The target was a DUF2442 domain-containing protein from Betaproteobacteria, and the sequence used may be just one domain of it.

Target sequence: MHGIPISHQVRILERSVYGFWVDLGNERLYAAYADFPWFADATIEQISDVRRPSADHLYWPALDVDLAVASLRDPAAFPLIAR

Starting binder, a 94-residue minibinder: SEEAEEELMEKLIDILARELLKLGSPSHNLRIIRAIVVVLLKFARERGLSEDEAAELAKRVVRALYERGKITDDPEEMARIAEEVIEEEYRKLQ

Predicted starting complex, target first:
Amino acid sequence: MHGIPISHQVRILERSVYGFWVDLGNERLYAAYADFPWFADATIEQISDVRRPSADHLYWPALDVDLAVASLRDPAAFPLIAR
Amino acid sequence: SEEAEEELMEKLIDILARELLKLGSPSHNLRIIRAIVVVLLKFARERGLSEDEAAELAKRVVRALYERGKITDDPEEMARIAEEVIEEEYRKLQ
Repeated sequence: MHGIPISHQVRILERSVYGFWVDLGNERLYAAYADFPWFADATIEQISDVRRPSADHLYWPALDVDLAVASLRDPAAFPLIAR
Repeated sequence: SEEAEEELMEKLIDILARELLKLGSPSHNLRIIRAIVVVLLKFARERGLSEDEAAELAKRVVRALYERGKITDDPEEMARIAEEVIEEEYRKLQ
């Protein structure tokens, strides 16, 4: 295995007190804390440590958060799960 | 103050990004969103707009830009277009 396929690329661009930007290579998606509250108290280091185990899924090991990429594209279609 | 202006910038970026999501346009370049926000902040400062007034204007402006097909990939062009649309939308709120 020599490299990470484009479909598995992910990085975090910028963070604010409202959310952060997820760069997937071919698109950039905004994750608002209002829609994804698991991240609201996370450090920039925890948010930046993100993995993309498949084209459709993101995983934050430090936070133990697993999100479908589709939920970032349409948070309203994936209602907030009770915590 | 410098911190208050930074906080308003981050709030307006959040508002624009989330409004675009509602409109069905989830994928955007932060450089383009920021280009619009910089012009909005300059306008809000020059006219003494409150935070709530700036937020309402931001929602109207990004909706107008999107519906008119005027969101571009060039930050300088985006800023120029945003200037025009901000003036138009502000007048409607008067």

The site centred on the target's β-strands, which presented Trp21, Tyr30 and the acidic Glu14. Target loops added Tyr18 and Asp35, and a helical stretch supplied Leu72, Arg73 and Pro75. The binder met this surface with its first helix, the following loop and the start of its second helix.

Every structure and binding outcome here was computed, and none was measured by experiment. Each mutant was compared with the parent sequence, meaning the best design up to that point, and all mutations were in the binder.

## Mutant 1

Lys11Glu with Pro26Phe was predicted to bind far worse, and no reliable complex emerged. In the parent, Lys11 on the first helix lay against target Tyr18, while Pro26 in the loop rested on target Arg73. Reversing a charge or trading a rigid proline for a bulky ring could each have unsettled the fit.

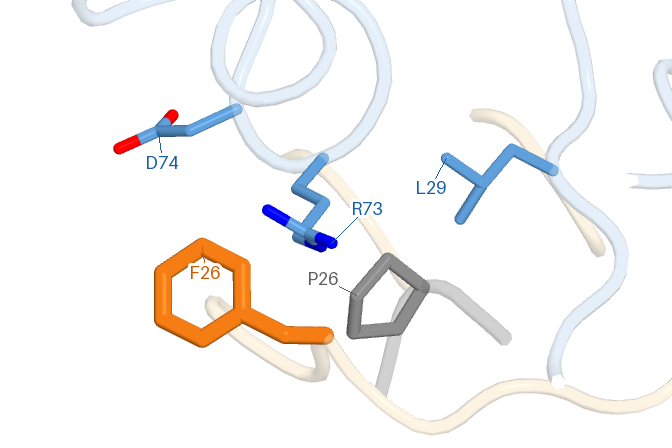
Pro26Phe near target Leu29, Arg73 and Asp74, with the old side chain gray, the new one orange and target residues blue. In every panel, a dashed line is a polar contact in that particular model; the text counts only contacts that most of the models share.

## Mutant 2

Arg18Met and Arg34His made the predicted binding much worse, leaving the binder's position uncertain. Arg18, on the first helix, had lain across target Tyr30 and Ala32 and formed a salt bridge with Asp35. Arg34, on the second, had paired with target Glu14. Methionine has no charge and histidine is mostly neutral, so both bridges were probably lost.

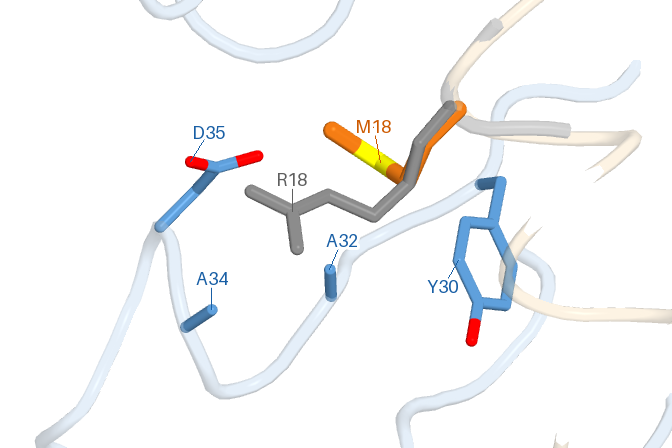
Arg18Met, overlaid on the parent's pose, with target Tyr30, Ala32 and Asp35.

## Mutant 3

Glu10Ala plus Leu21Gln was predicted to bind better, and this became the parent sequence. Both sat on the first helix. Ala10 gave up glutamate's contact with target Ser16 but still touched Tyr18. Gln21 kept leucine's packing against target Pro75 and added a hydrogen bond to the backbone of Leu72. That bond, impossible for a leucine side chain, was a plausible source of the gain, though neither mutation was tested alone.

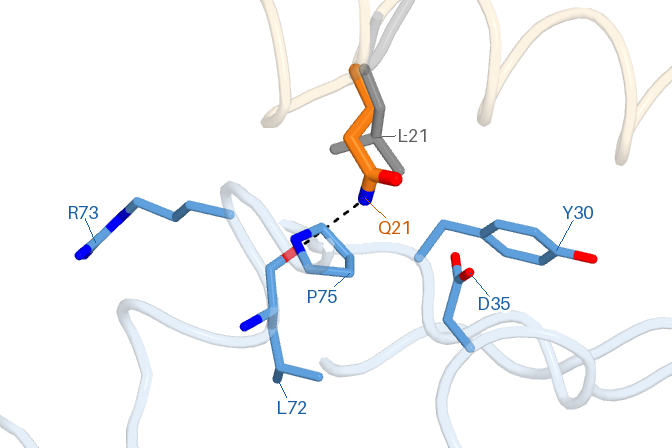
Leu21Gln near target Leu72, Arg73 and Pro75.

## Mutant 4

With Arg18Glu and Leu30Asn, the binder was predicted to bind far worse and could not be placed reliably. Glutamate would bring a negative charge toward target Asp35, arginine's former partner. Leu30, on the second helix, had packed against target Trp21 and Glu14, and a polar asparagine would probably cover the tryptophan less well.

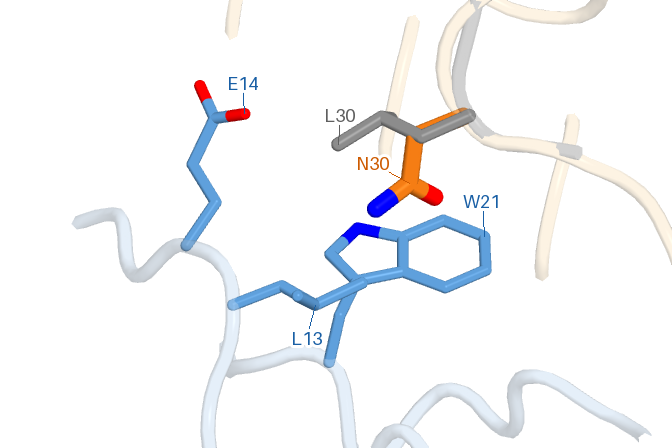
Leu30Asn, overlaid on the parent's pose, with target Leu13, Glu14 and Trp21.

## Mutant 5

The pairing of Lys11Met and Asn29Tyr was predicted to bind worse. Met11 still lay against target Tyr18. In the loop, Asn29 had only grazed target Arg28, and Tyr29 found no lasting partner.

The neighbouring contacts shifted, however. Binder His28 lost its backbone pairing with target Arg28 and met Asn26 and Glu27 instead, while binder Ser27 picked up target Leu29. Binder Pro26 and Leu30 left target Arg73 and Glu14, respectively. The loop seemed to have slipped into a poorer position.

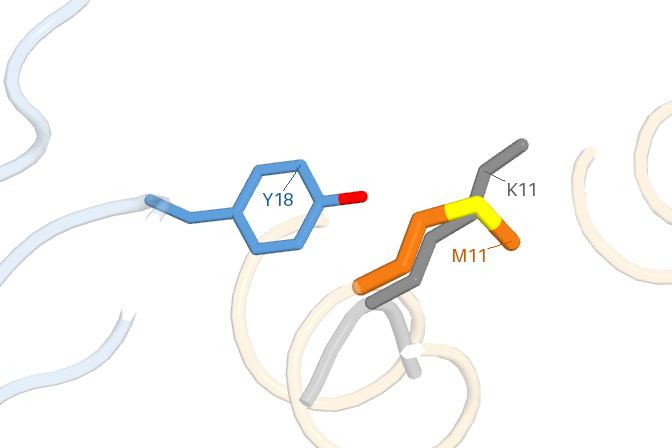
Lys11Met beside target Tyr18.

## Mutant 6

Ser27Val and His28Trp, both in the loop, gave a mutant predicted to bind far worse. Ser27 had hydrogen-bonded to the backbone of target Arg28, whereas valine, lacking a hydroxyl, made no steady contact. His28 had touched target Trp21 and paired backbone to backbone with Arg28, but the larger tryptophan only brushed Arg28. Binder Pro26 also left target Arg73, and binder Gln21 exchanged target Pro75 for Tyr30. Losing the loop's hydrogen bonds probably loosened this end of the interface.

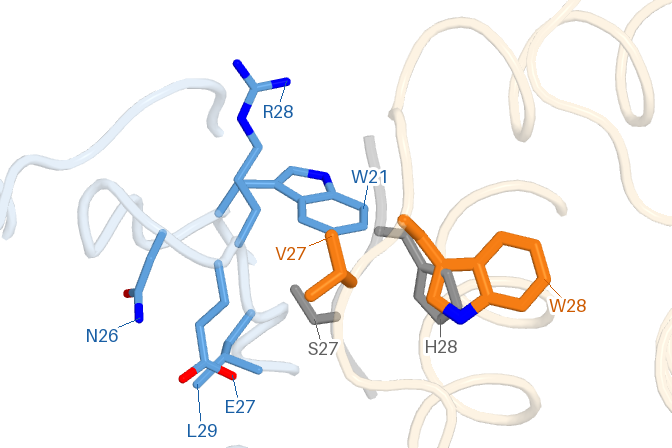
Ser27Val and His28Trp near target Trp21, Glu27 and Arg28.

## Mutant 7

Predicted binding was much worse for Lys11Ser with Asp14Tyr, and no dependable pose was found. Asp14, on the first helix, had nestled against target Tyr18 and Tyr30, hydrogen-bonding to the latter. A tyrosine might not fit that space, while serine at binder position 11 would offer target Tyr18 less surface than lysine had.

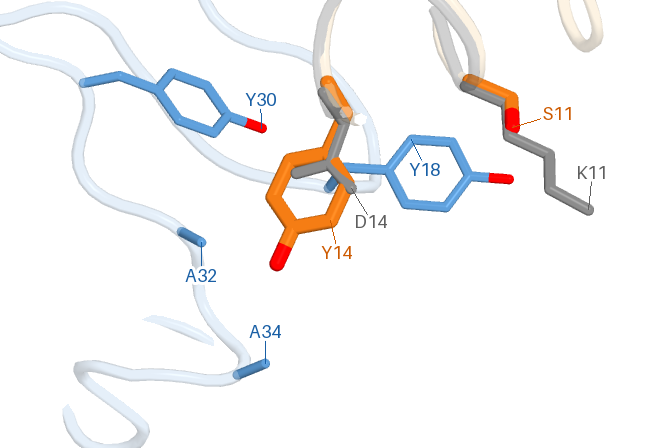
Asp14Tyr and Lys11Ser, overlaid on the parent's pose, with target Tyr18 and Tyr30.

## Mutant 8

Ala10Tyr together with Gln21Ile was predicted to bind far worse, with no convincing complex. Tyrosine put a large ring where alanine had touched target Tyr18, and isoleucine could not keep glutamine's hydrogen bond to target Leu72. The starting leucine had docked without that bond, so crowding at position 10 or isoleucine's branched shape may also have mattered.

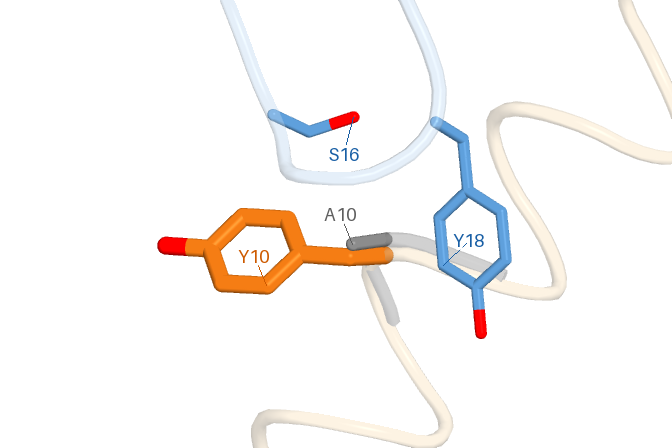
Ala10Tyr, overlaid on the parent's pose, with target Ser16 and Tyr18.

## Mutant 9

The mutant carrying Ile13Val and Ser27Ala was predicted to bind worse. On the first helix, valine skimmed target Trp21 much as isoleucine had. Ala27 lost serine's hydrogen bond to target Arg28, and binder His28 lost its backbone pairing with the same residue. This suggested that the serine hydroxyl helped hold the loop against the target's strand.

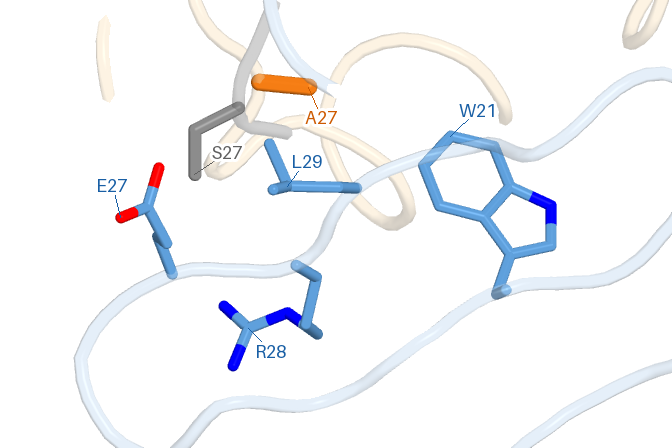
Ser27Ala near target Glu27, Arg28 and Leu29.

## Mutant 10

Ala10Glu and Asp14Arg left the binder predicted to bind far worse, without a trustworthy pose. Glu10 had been compatible with docking in the starting design, which made Arg14 the likelier cause. A long, positive side chain would struggle to reproduce aspartate's close fit against target Tyr18 and Tyr30.

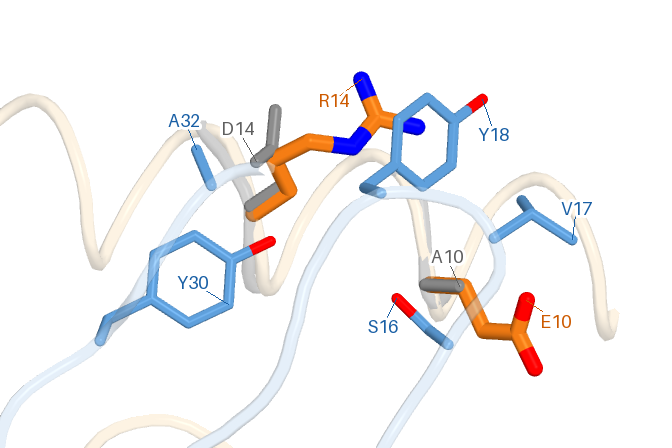
Asp14Arg and Ala10Glu, overlaid on the parent's pose, with target Ser16, Tyr18 and Tyr30.

## Mutant 11

Combining Glu7Ile with Ile13Tyr on the first helix gave much worse predicted binding, and the docking became uncertain. Glu7 had made only glancing contact with target Tyr18, as had Ile13 with target Trp21. Such light contacts did not explain the result, although tyrosine may have needed more room than was available.

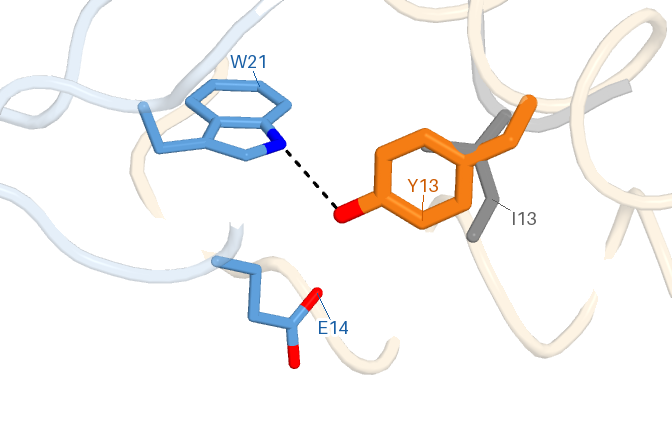
Ile13Tyr near target Glu14 and Trp21.

## Mutant 12

Asp14Phe with Pro26Ile was predicted to bind far worse and yielded no reliable arrangement. Phenylalanine might seem a natural partner for target Tyr18 and Tyr30, but it is bulkier than aspartate and cannot supply the hydrogen bond to Tyr30. Isoleucine also removed proline's constraint on the loop beside target Arg73.

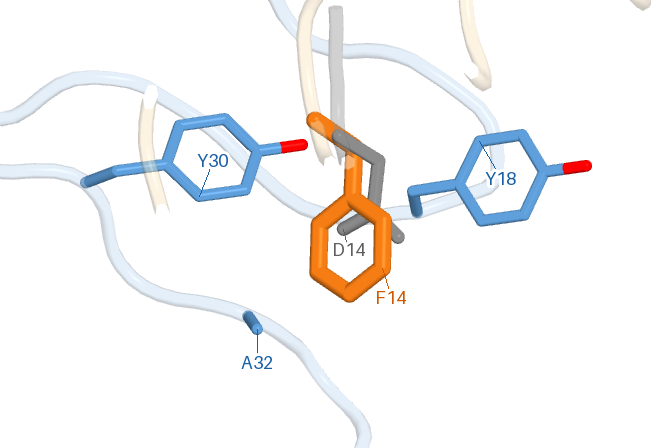
Asp14Phe near target Tyr18, Tyr30 and Ala32.

## Mutant 13

For Ala10Asp and Asp14Glu, the prediction was far worse binding, with the binder's placement unresolved. Glutamate kept the charge at position 14 but added a methylene, which could have misaligned the hydrogen bond to target Tyr30. Exact reach may therefore have mattered, though Asp10 also put a short, charged side chain with low helix propensity beside target Tyr18.

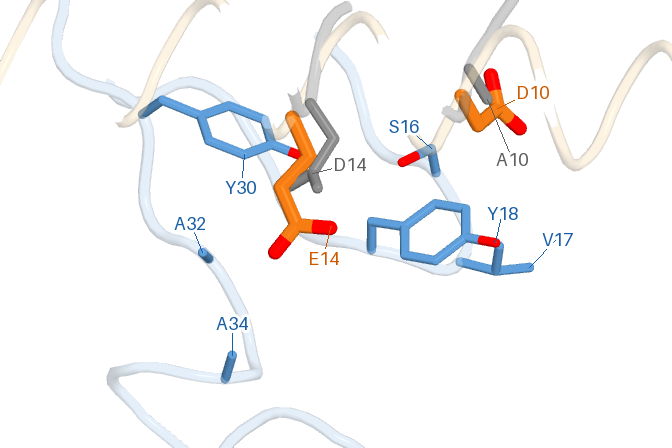
Asp14Glu and Ala10Asp near target Ser16, Tyr18 and Tyr30.

## Mutant 14

Ala17Glu plus Pro26Gly was predicted to bind much worse, and no credible complex formed. Ala17, on the first helix, had tucked its methyl group against target Trp21 and Tyr30, where a larger, charged group would probably be hard to bury. Glycine would make the loop more flexible and offer little to target Arg73.

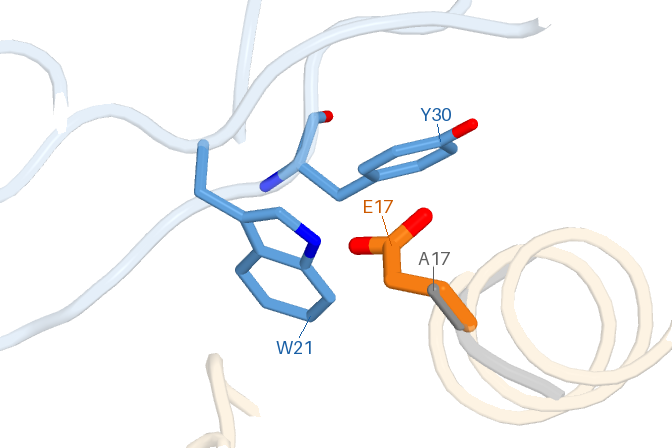
Ala17Glu, overlaid on the parent's pose, with target Trp21 and Tyr30.

## Mutant 15

After Ala17Gly and Arg18Lys, the binder was predicted to bind far worse and had no settled pose. Glycine removed the methyl facing target Trp21 and Tyr30, and it tends to weaken helices. Lysine stayed positive but lacked arginine's flat guanidinium group, which may have suited both packing on target Tyr30 and pairing with Asp35.

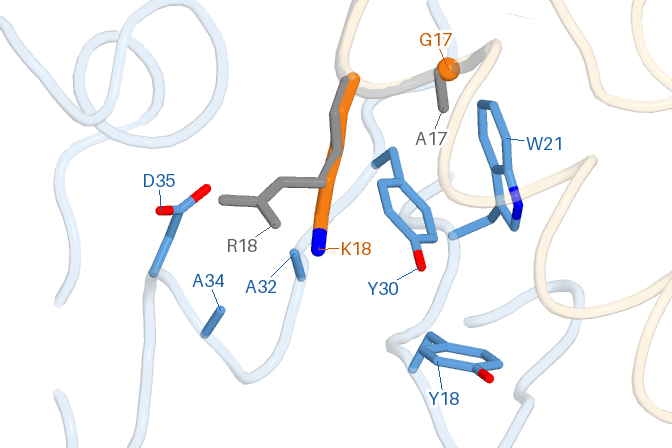
Arg18Lys and Ala17Gly, overlaid on the parent's pose, with target Trp21, Tyr30 and Asp35.

## Mutant 16

Far worse binding was predicted for Ala17Asp with Arg18Leu, and the complex could not be modelled with confidence. Aspartate would press a charge against target Trp21 and Tyr30, while leucine could form no salt bridge with target Asp35. Either could have accounted for the loss.

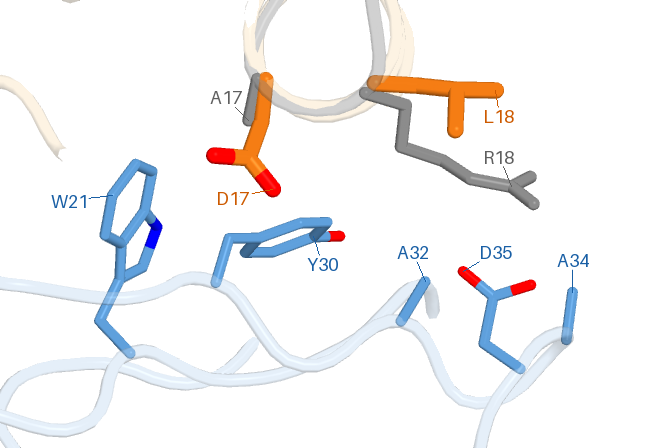
Ala17Asp and Arg18Leu, overlaid on the parent's pose, with target Trp21, Tyr30 and Asp35.

## Mutant 17

His28Gln with Arg34Glu was predicted to bind better, and both mutations were carried forward. Gln28 preserved the packing on target Trp21 and the backbone pairing with Arg28, and its backbone gained a further hydrogen bond to that arginine. Glu34 gave up the salt bridge to target Glu14 and had no steady partner. That bridge was evidently dispensable here, and a better-seated loop may have outweighed its loss.

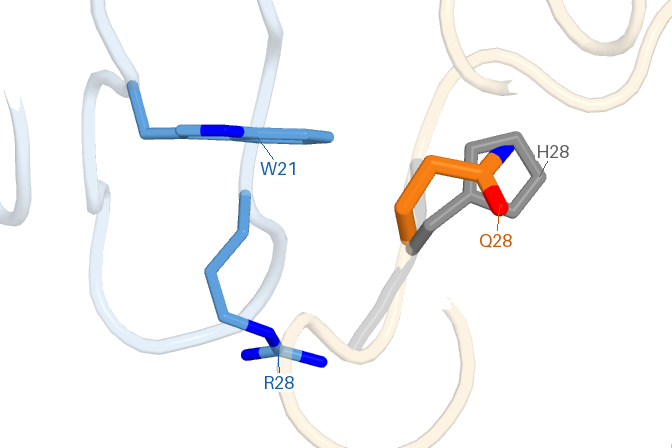
His28Gln beside target Trp21 and Arg28.

## Mutant 18

With Met9Arg and Val38Met, the binder was predicted to bind better, and this mutant became the parent sequence. Met9 had made no lasting contact, but Arg9 formed a salt bridge with target Glu14, now reaching it from the first helix. Position 38, on the second helix, had no steady target contact before or after. Binder Leu30 also gained packing against target Leu13. The bridge was the most direct explanation, though Met38 could have helped by adjusting the binder's own packing.

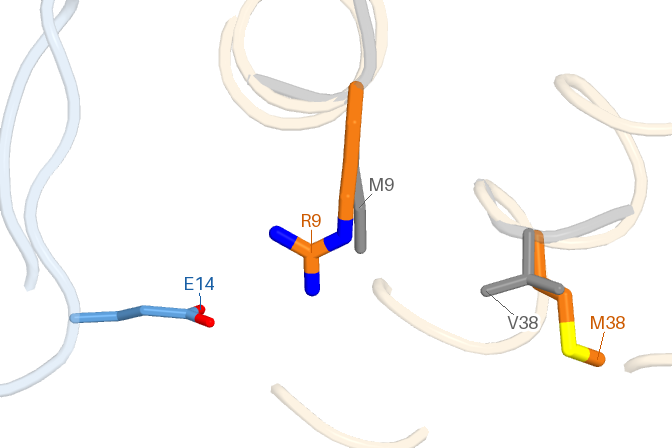
Met9Arg and Val38Met, shown with target Glu14.

## Mutant 19

Lys11Arg and Arg18Glu produced a mutant predicted to bind far worse, with no reliable pose. Arginine at position 11 kept a long, positive side chain available to target Tyr18. Glu18 was the more drastic change, replacing the salt bridge to target Asp35 with likely repulsion.

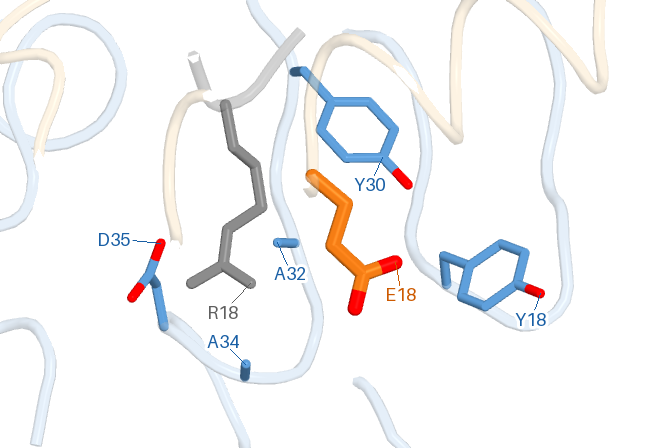
Arg18Glu near target Tyr30, Ala32 and Asp35.

## What the predictions favored

The best design was mutant 18, which carried Met9Arg, Glu10Ala, Leu21Gln, His28Gln, Arg34Glu and Val38Met. It had a confidently modelled interface and was predicted to bind far better than the starting binder.

Final sequence: SEEAEEELRAKLIDILARELQKLGSPSQNLRIIEAIVMVLLKFARERGLSEDEAAELAKRVVRALYERGKITDDPEEMARIAEEVIEEEYRKLQ

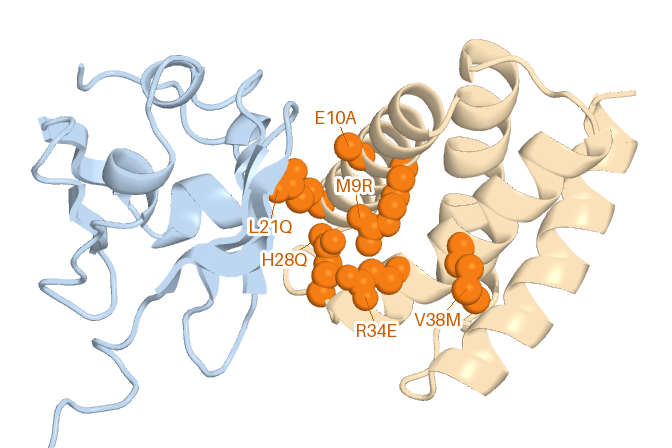
The final complex, with the target pale blue, the binder pale orange and side chains that differ from the start as orange spheres.

The predictions favored a close fit between the binder's first helix and the target's aromatic residues. This meant a short hydrogen-bond acceptor, Asp14, at target Tyr30; a small Ala17 against target Trp21 and Tyr30; and Arg18 reaching target Asp35. Every mutant altering one of these was predicted to bind far worse, although each also carried another mutation. Around them, binder Ala10 and Lys11 lay against target Tyr18, and the hydrophobic Ile13 and Leu30 covered target Trp21.

Toward the edges, the predictions favored polar partners for the target's backbone: binder Gln21 for target Leu72 and, in the final model, Tyr30, and binder Ser27 and Gln28 for target Arg28. The rigid Pro26 stayed against target Arg73. Target Glu14 was paired with the positive Arg9, while the nearby like charge of binder Glu34 appeared to be tolerated.

The changes to avoid, on these predictions, were extra bulk at binder positions 10, 13 and 14, a charge at 17, an acid facing target Asp35, and loop substitutions that removed the proline or disturbed the hydrogen bonds to target Arg28.